Client: Which surface of the target does this nanobody cover?

Consultant: A stretch of beta strand and the neighbouring helices on Arabidopsis thaliana ORC2, subunit 2 of the origin of replication complex. All structures and outcomes here are computed, not measured, and real binding may differ.

Client: Here is the target: MEDIENIEEDEYGFSRNYFLAKELGGASKRSAHKLSDIHIVDEQELRETASTIEMKHSKEISELMSDYKTMYSKWVFELRCGFGLLMYGFGSKKALVEDFASASLTDYSVVVINGYLPSVNLKQVLLALAELLSELLKCKRKSSGSLSKGQETFPSRSMDDILSFLHGPQSGDKDCFICVVVHNIDGPALRDPESQQTLARLSSCSHIRLVASIDHVNAPLLWDKKMVHKQFNWLWHHVPTFAPYNVEGVFFPLVLAQGSTAQTAKTAAIVLQSLTPNGQNVFKILAEYQLSHPDEDGMPTDDLYSASRERFFVSSQVTLNSHLTEFKDHELVKTKRNSDGQECLNIPLTSDAIRQLLLDLNQ

And the starting binder: QVQLQESGGGLVQPGGSLRLSCAASGFTFSNYAMYWVRQAPEKGLEWVSTISTGGGFTYYKDSVKGRFTVSRDNAKNTLYLQMNSLKPEDAAQYYCARGYVDEPGFYILTMAPSDMDVRGQGTQVTVSS

Co-folded model of the target and the binder:
Amino acid sequence: MEDIENIEEDEYGFSRNYFLAKELGGASKRSAHKLSDIHIVDEQELRETASTIEMKHSKEISELMSDYKTMYSKWVFELRCGFGLLMYGFGSKKALVEDFASASLTDYSVVVINGYLPSVNLKQVLLALAELLSELLKCKRKSSGSLSKGQETFPSRSMDDILSFLHGPQSGDKDCFICVVVHNIDGPALRDPESQQTLARLSSCSHIRLVASIDHVNAPLLWDKKMVHKQFNWLWHHVPTFAPYNVEGVFFPLVLAQGSTAQTAKTAAIVLQSLTPNGQNVFKILAEYQLSHPDEDGMPTDDLYSASRERFFVSSQVTLNSHLTEFKDHELVKTKRNSDGQECLNIPLTSDAIRQLLLDLNQ
Amino acid sequence: QVQLQESGGGLVQPGGSLRLSCAASGFTFSNYAMYWVRQAPEKGLEWVSTISTGGGFTYYKDSVKGRFTVSRDNAKNTLYLQMNSLKPEDAAQYYCARGYVDEPGFYILTMAPSDMDVRGQGTQVTVSS
């Protein structure tokens, strides 16, 4: 236990940052920086250098993938023993983990969660797992093939009820499990404490095994000691692939996770730049209001309408509501009610992040 | 109500090719991932291939990778399996199976044999030595 925790704290943070700096520094003139400075490397430069490395060393990377394939039988054994597998290392691990599942877990149901997506719905995942487990446990009782593989009727149940069901049924067969693959368990839709507690509870189910990947050096901060040692039960596997983040990278800026405030502002800036100029100007009004009124719970919706209409950024409430819907869909804005019962709009960013965002929009 | 009908099997020489079809009805085919499974004599069901709802992601058992190609035509509600370089160990009764409704945030890559919804008669593939 002590060795695992010491290795996790020192080796993971230092080794990952050191190897990234060495690989990037060897490809460019940027090696003059301290190792601690590589945490704030320009995201574009990092992506470009990673692509160059992959192109230059494609044969060596293919040999590395073949070497990992020799480890698949060990990974299956570890899953059968009740461990979770945690994959870390530079480059996308999506293809590696999916190849492992399709090569070595063919006798199991394997559910894949795309944690890099902002729209992951853990309740829908739990519903699917409950249906799969229910069928797995019923197979010995059924002589006919007439059972529908359609949805079980759990949709009205709370997540707690679904998790209790997943913990309840036991077959006694220790090799009888459903494997859950979580690509980027440190991803944006999963980073909150409730999601991580849900995943930890899922991992502790006797018929569930987790295989997960992480890309942020601060991912272990998501878990307390109970979650790590009693629920996830991680075995850490260093599996650098140097593969491009072709799918994950569209949704998840992996290099900047350590500076969460700056990363959140950059992500928001990207979304805002895709909006119309009038939509951007409506958002600026809200942002400026929030900076001027730090003691308030946000800007009343009626005040935003009045201010936006006076500046000719909107012509009607319908137009404003269209912009607000787009903001909410991208999680740029949240609604809540103030102490007077008025609907207010709030940007869920710190004041420093909002200031940076306004600077970016004015460029 | 849900119906899956396999066809296209037959007798081939080692190294030969076959194209299997699975006609689907009674459900919205385009909403479901689809699977090919097979059963050799005196053996249980074995997963062969998975295809996503739109066909953009395909997965194969290692022993058939590079030789088999799964595809689907959602306009015709039909699933296909192109089998090339057939080997004696590929001889089996082949079935298609309907998966679960996919969502962007998660999908089911493989299904344990006990979870597979095999409904059709299957189609026999025989490889003579």
């Amino acid at each position: 236990m002590e060795d695992i925790e010491n290795i996790e704290e020192d080796e993971y943070g230092f080794s990952r940052n050191y190897f990234l700096a060495k690989e990037l520094g060897g490809a460019s003139k940027r090696s003059a920086h301290k190792l601690s400075d590589i945490h704030i490397v320009d995201e574009q430069e990092l992506r470009e250098t990673a692509s160059t490395i992959e192109m230059k060393h494609s044969k060596e990377i293919s040999e590395l993938m073949s070497d990992y394939k020799t480890m698949y039988s060990k990974w299956v054994f570890e899953l059968r023993c009740g461990f979770g597998l945690l994959m870390y290392g530079f480059g996308s691990k999506k293809a590696l983990v999916e190849d492992f599942a399709s090569a070595s877990l063919t006798d199991y149901s394997v559910v894949v969660i795309n944690g890099y997506l902002p729209s992951v719905n853990l309740k829908q995942v739990l519903l699917a797992l409950a249906e799969l487990l229910s069928e797995l446990l019923k197979c010995k009782r059924k002589s006919s093939g007439s059972l529908s593989k359609g949805q079980e009727t759990f949709p009205s149940r709370s997540m707690d009820d679904i998790l209790s069901f997943l913990h309840g049924p036991q077959s006694g067969d220790k090799d009888c499990f459903i494997c859950v693959v979580v690509h980027n368990i440190d991803g944006p839709a999963l980073r909150d404490p409730e999601s991580q507690q849900t995943l930890a509870r899922l991992s502790s189910c006797s018929h569930i095994r987790l295989v997960a990947s992480i890309d942020h050096v601060n991912a272990p901060l998501l878990w307390d000691k109970k979650m790590v040692h009693k629920q996830f039960n991680w075995l850490w596997h260093h599996v650098p692939t140097f593969a491009p983040y072709n799918v994950e990278g569209v949704f998840f800026p992996l290099v900047l996770a350590q500076g969460s405030t700056a990363q959140t502002a950059k992500t928001a800036a990207i979304v805002l730049q895709s909006l119309t100029p009038n939509g951007q100007n409506v958002f600026k009004i809200l942002a400026e209001y929030q900076l001027s009124h730090p003691d308030e719970d946000g800007m009343p919706t009626d005040d935003l309408y009045s201010a936006s209409r006076e500046r000719f950024f909107v012509s009607s409430q319908v137009t404003l509501n269209s912009h607000l819907t787009e903001f909410k869909d991208h999680e740029l804005v949240k609604t809540k009610r103030n102490s007077d019962g008025q609907e207010c709009l709030n940007i869920p960013l710190t004041s420093d992040a909002i200031r940076q965002l306004l600077l970016d929009l004015n460029q | 109500q849900v119906q899956l009908q396999e066809s296209g099997g037959g007798l081939v020489q080692p190294g030969g090719s076959l194209r299997l079809s699975c006609a689907a009805s009674g459900f919205t085919f385009s909403n479901y991932a689809m699977y090919w499974v097979r059963q050799a004599p005196e053996k249980g069901l074995e997963w062969v291939s998975t295809i996503s709802t739109g066909g953009g992601f395909t997965y194969y058992k290692d022993s058939v990778k590079g030789r088999f190609t799964v595809s689907r035509d959602n306009a015709k509600n039909t699933l296909y399996l192109q089998m090339n370089s057939l080997k004696p160990e590929d001889a089996a009764q082949y079935y298609c199976a309907r998966g679960y409704v996919d969502e962007p945030g998660f999908y089911i890559l493989t299904m344990a044999p006990s979870d597979m919804d095999v409904r059709g008669q299957g189609t026999q593939v025989t490889v003579s030595s």

Numbering is sequential along each chain. For the first round, characterise the binder swaps glycine 105 to alanine and tyrosine 107 to lysine, made together.

Consultant: Greatly impaired binding is predicted, so the start remains the running best. Both original CDR3 residues form backbone hydrogen bonds with the target strand, Gly105 to Asn114 and Tyr107 to Val112. The variant cannot be placed reliably, and this round alone cannot separate the swaps.

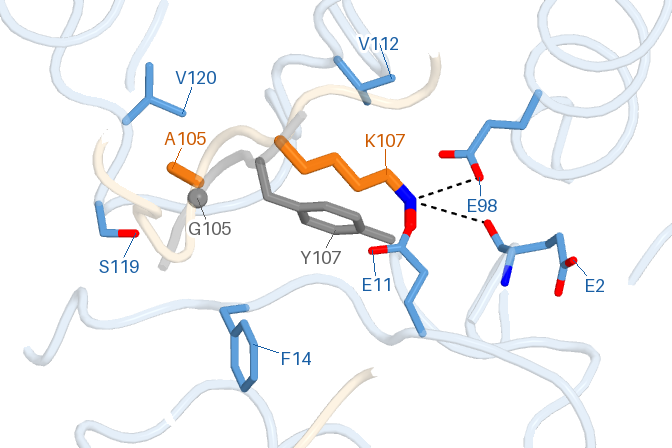
Glycine 105 to alanine and tyrosine 107 to lysine, with old side chains gray, new ones orange, and target residues including Glu98 and Val112 blue. These views use one predicted model apiece and draw its polar contacts as dashes; some don't hold up in repeat predictions, and the text doesn't count them.

Client: Should I worry that tyrosine 107 to lysine alone might wreck binding?

Consultant: Yes, predicted binding worsens sharply, with no dependable pose. The tyrosine rests against target Val112 and hydrogen-bonds to target Glu98. Lysine could in principle pair with that glutamate, but probably cannot replace the ring's packing.

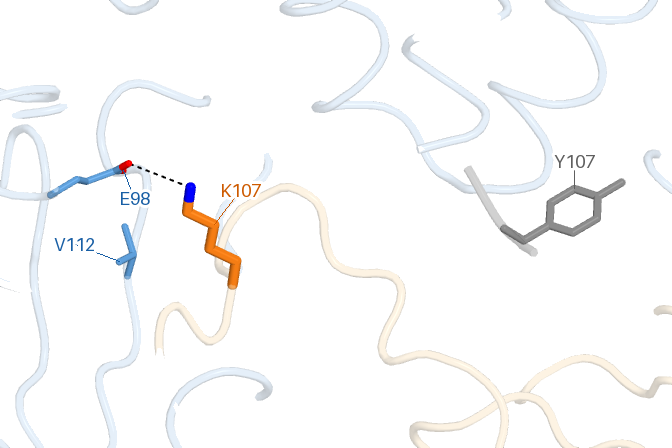
Tyrosine 107 to lysine, with target Glu98 and Val112.

Client: Alanine 112 to leucine: keep or toss?

Consultant: Toss; modelled binding worsens. This CDR3 alanine sits against target Tyr108, its backbone bonded to target Ser109. Leucine only grazes the area, and binder Asp115 loses its contacts with target Ser109 and Leu132. The branched side chain may fit poorly.

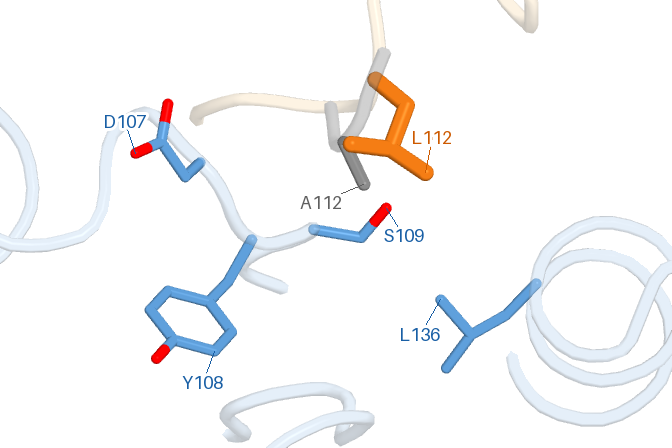
Alanine 112 to leucine, with target Asp107, Tyr108, Ser109 and Leu136.

Client: Does methionine 111 to lysine impair binding?

Consultant: No, it improves predicted binding and becomes the running best. The CDR3 methionine only brushes the target, whereas lysine lies against target Leu132, presumably using its hydrocarbon stem. That may outweigh the packing that binder Leu109 loses with target Glu98 and Ser102.

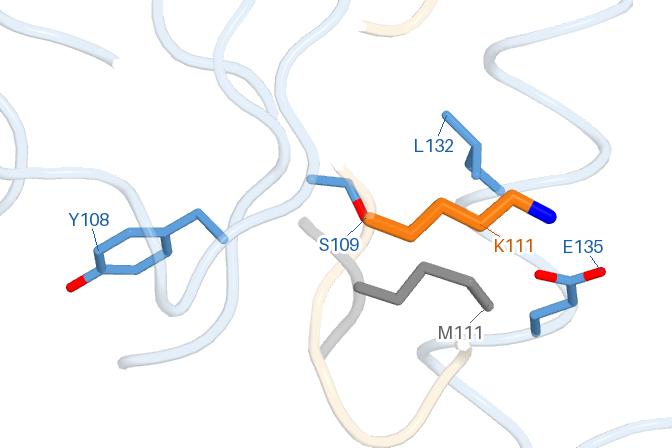
Methionine 111 to lysine, with target Tyr108, Ser109, Leu132 and Glu135.

Client: Does lysine 111 to aspartate favour binding or disfavour it?

Consultant: It strongly disfavours it in the prediction, leaving no trustworthy placement. Aspartate may be too short and polar to replace lysine against target Leu132, and nearby target acids could repel it.

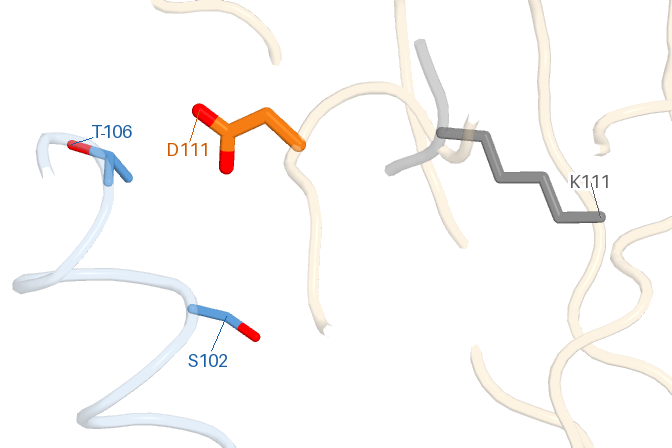
Lysine 111 to aspartate, with target Ser102 and Thr106.

Client: Would phenylalanine 57 to alanine make a stronger or weaker candidate?

Consultant: Neither; expected binding is about the same, so the running best stands. Neither side chain at this CDR2 position touches the target consistently, which suggests the ring adds little.

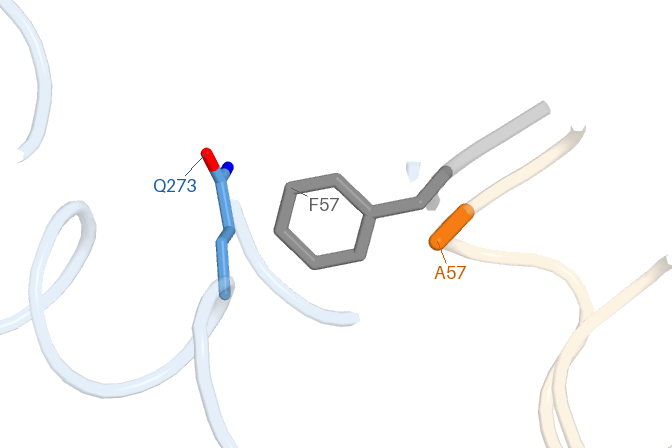
Phenylalanine 57 to alanine, with target Gln273.

Client: How would you characterise alanine 112 to methionine?

Consultant: Essentially unchanged predicted binding, so alanine stays. Methionine trades alanine's contacts with target Tyr108 and Ser109 for target Glu135. The binder shifts, gaining CDR2 contacts and losing framework ones, which may roughly cancel. Size alone therefore seems not to explain leucine's result.

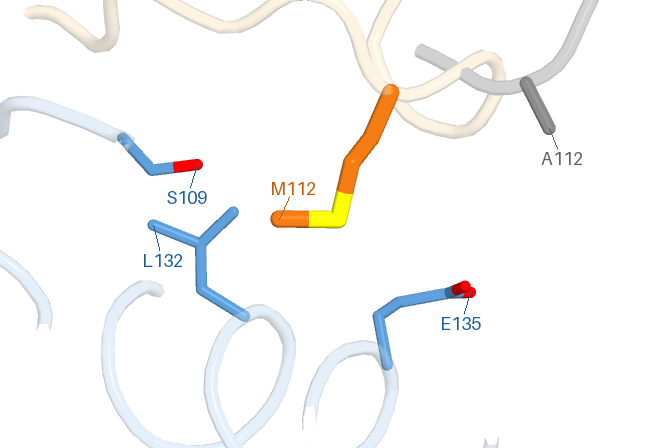
Alanine 112 to methionine, with target Ser109, Leu132 and Glu135.

Client: Does phenylalanine 106 to leucine impair binding?

Consultant: Yes, severely, by the prediction. This CDR3 ring nestles between the target's strand and a helix, touching Ile113, Gln124, Val125 and Ala128. With leucine no convincing pose emerges, suggesting that a smaller hydrophobic group cannot fill the space.

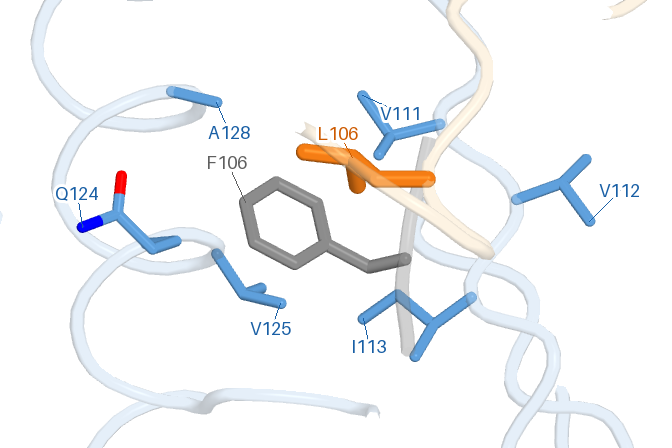
Phenylalanine 106 to leucine, with target Ile113, Gln124, Val125 and Ala128.

Client: Is binding favoured or disfavoured by phenylalanine 57 to serine?

Consultant: Strongly favoured in the model, and this becomes the running best. Serine, like phenylalanine, makes no lasting contact. Elsewhere, binder Asp62 gains a backbone hydrogen bond with target Ser102 and binder Leu109 meets target Ala101, while binder Tyr107 loses its bond to target Glu98. Since alanine changes little, the hydroxyl may matter, but the contacts do not explain so large a gain.

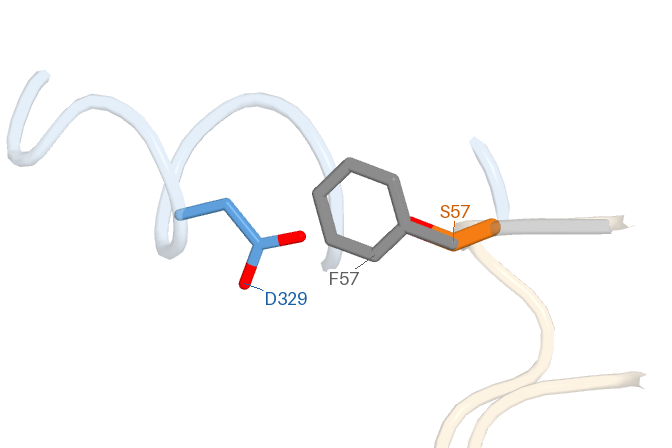
Phenylalanine 57 to serine, with target Asp329.

Client: Is the candidate stronger or weaker with aspartate 115 to tryptophan?

Consultant: Stronger, as predicted binding goes, making it the running best. The CDR3 aspartate puts a negative charge beside target Glu135. Tryptophan instead hydrogen-bonds to that glutamate and lies across the target helix at Glu131, Leu132 and Glu135. Less repulsion and broader packing probably both help. The binder also shifts: its Ser57 now bonds to target Lys94 and Glu98, while its framework Trp47 leaves target Ser102 and Thr106.

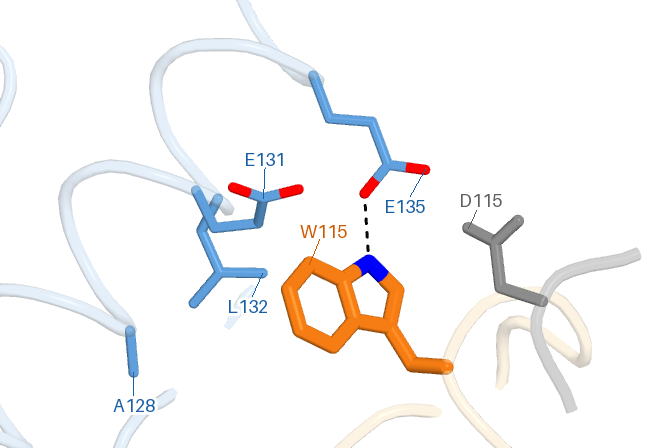
Aspartate 115 to tryptophan, with target Ala128, Glu131, Leu132 and Glu135.

Client: What is the binding outcome of proline 104 to aspartate?

Consultant: Heavily impaired in the prediction, with no credible pose. The proline only skims target Asn114 and Leu117, so contacts explain little. Its rigidity may hold CDR3 in shape.

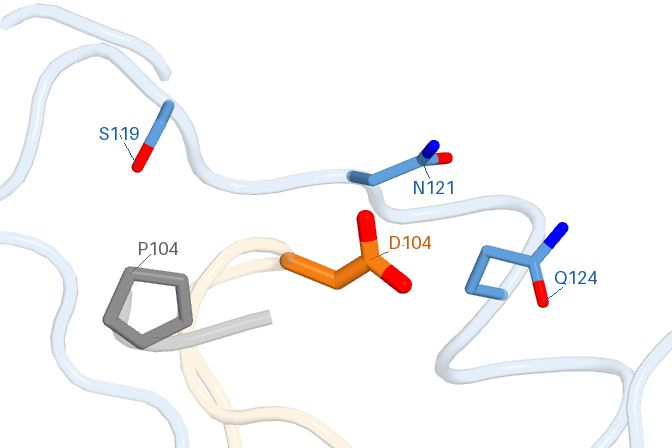
Proline 104 to aspartate, with target Ser119, Asn121 and Gln124.

Client: Need I worry about binding with phenylalanine 106 to tryptophan?

Consultant: Yes, it is expected to be far worse, and the binder's placement becomes uncertain. Tryptophan may be too bulky for phenylalanine's niche between target Val111, Ile113 and Val125. Taken with leucine, this suggests a close fit.

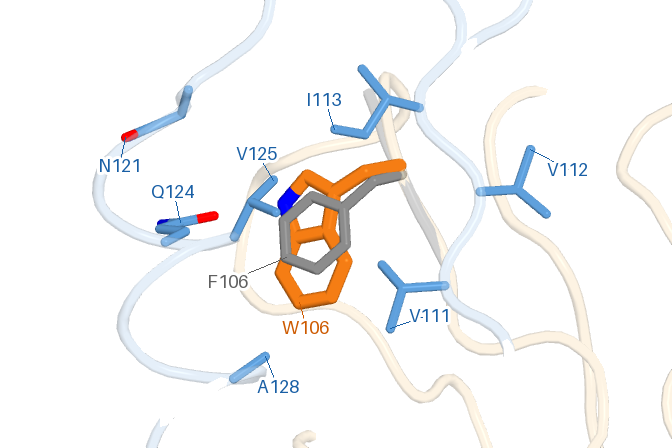
Phenylalanine 106 to tryptophan, with target Val111, Ile113, Gln124, Val125 and Ala128.

Client: Keep or toss isoleucine 108 to glycine?

Consultant: Toss; computed binding falls steeply and no reliable pose remains. Glycine removes the side chain that leans on target Leu132, and may also loosen the stretch of CDR3 that pairs with the target strand.

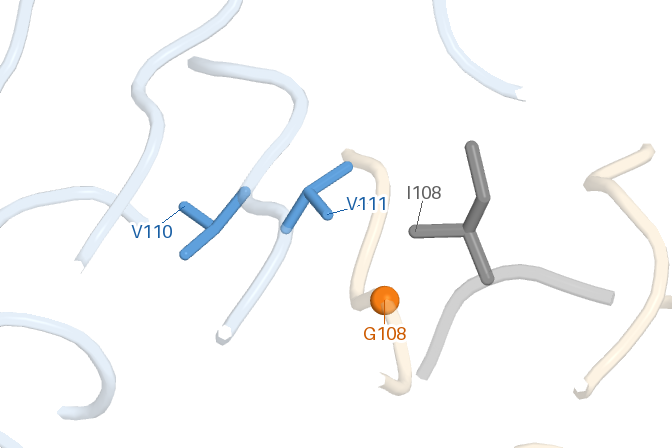
Isoleucine 108 to glycine, with target Val110 and Val111.

Client: Does tyrosine 107 to phenylalanine impair binding?

Consultant: Yes, predicted binding is weaker, so tyrosine stays. Phenylalanine keeps the packing and backbone bond with target Val112, but the binder shifts, regaining framework contacts and losing CDR2's hydrogen bonds to target Lys94 and Glu98. The hydroxyl has no target hydrogen bond in the running best, so its role may be indirect.

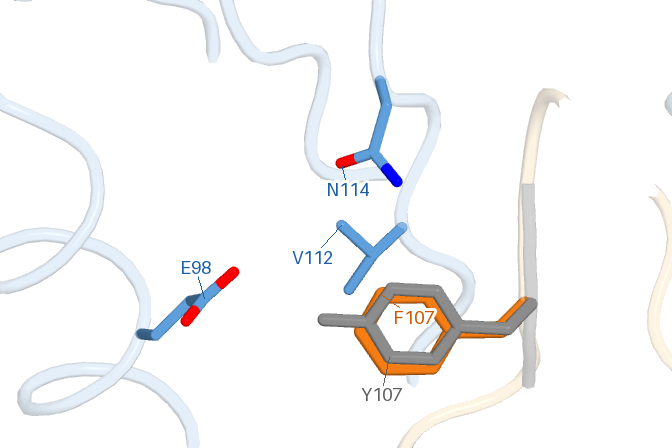
Tyrosine 107 to phenylalanine, with target Glu98, Val112 and Asn114.

Client: Which design ranks highest overall?

Consultant: The one combining methionine 111 to lysine, phenylalanine 57 to serine and aspartate 115 to tryptophan. Its interface is confidently modelled, and its predicted binding is far better than the start's.

Its sequence is: QVQLQESGGGLVQPGGSLRLSCAASGFTFSNYAMYWVRQAPEKGLEWVSTISTGGGSTYYKDSVKGRFTVSRDNAKNTLYLQMNSLKPEDAAQYYCARGYVDEPGFYILTKAPSWMDVRGQGTQVTVSS

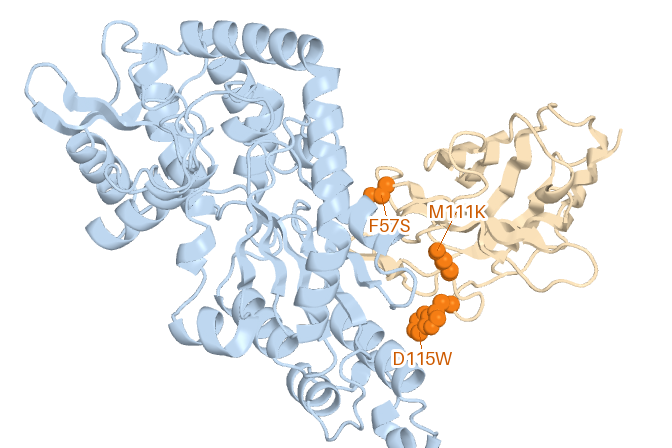
The final complex, with the target pale blue, the binder pale orange, and binder Ser57, Lys111 and Trp115 as orange spheres.

Client: So what does this target want from a binder?

Consultant: The predictions favour a CDR3 whose Gly105, Tyr107 and Leu109 pair backbone to backbone with target Asn114, Val112 and Val110. Along that loop they favour proline at 104, a snug phenylalanine at 106, tyrosine with its hydroxyl at 107, and hydrophobic Ile108 against target Leu132. They also prefer lysine at binder position 111, which ends up against target Thr106, a broad tryptophan at 115 over the acidic helix, and a small, polar serine at 57 beside target Lys94 and Glu98.

In the binder, they disfavour aspartate at 104, 111 or 115, a smaller or larger side chain at 106, lysine at 107, glycine at 108 and leucine at 112.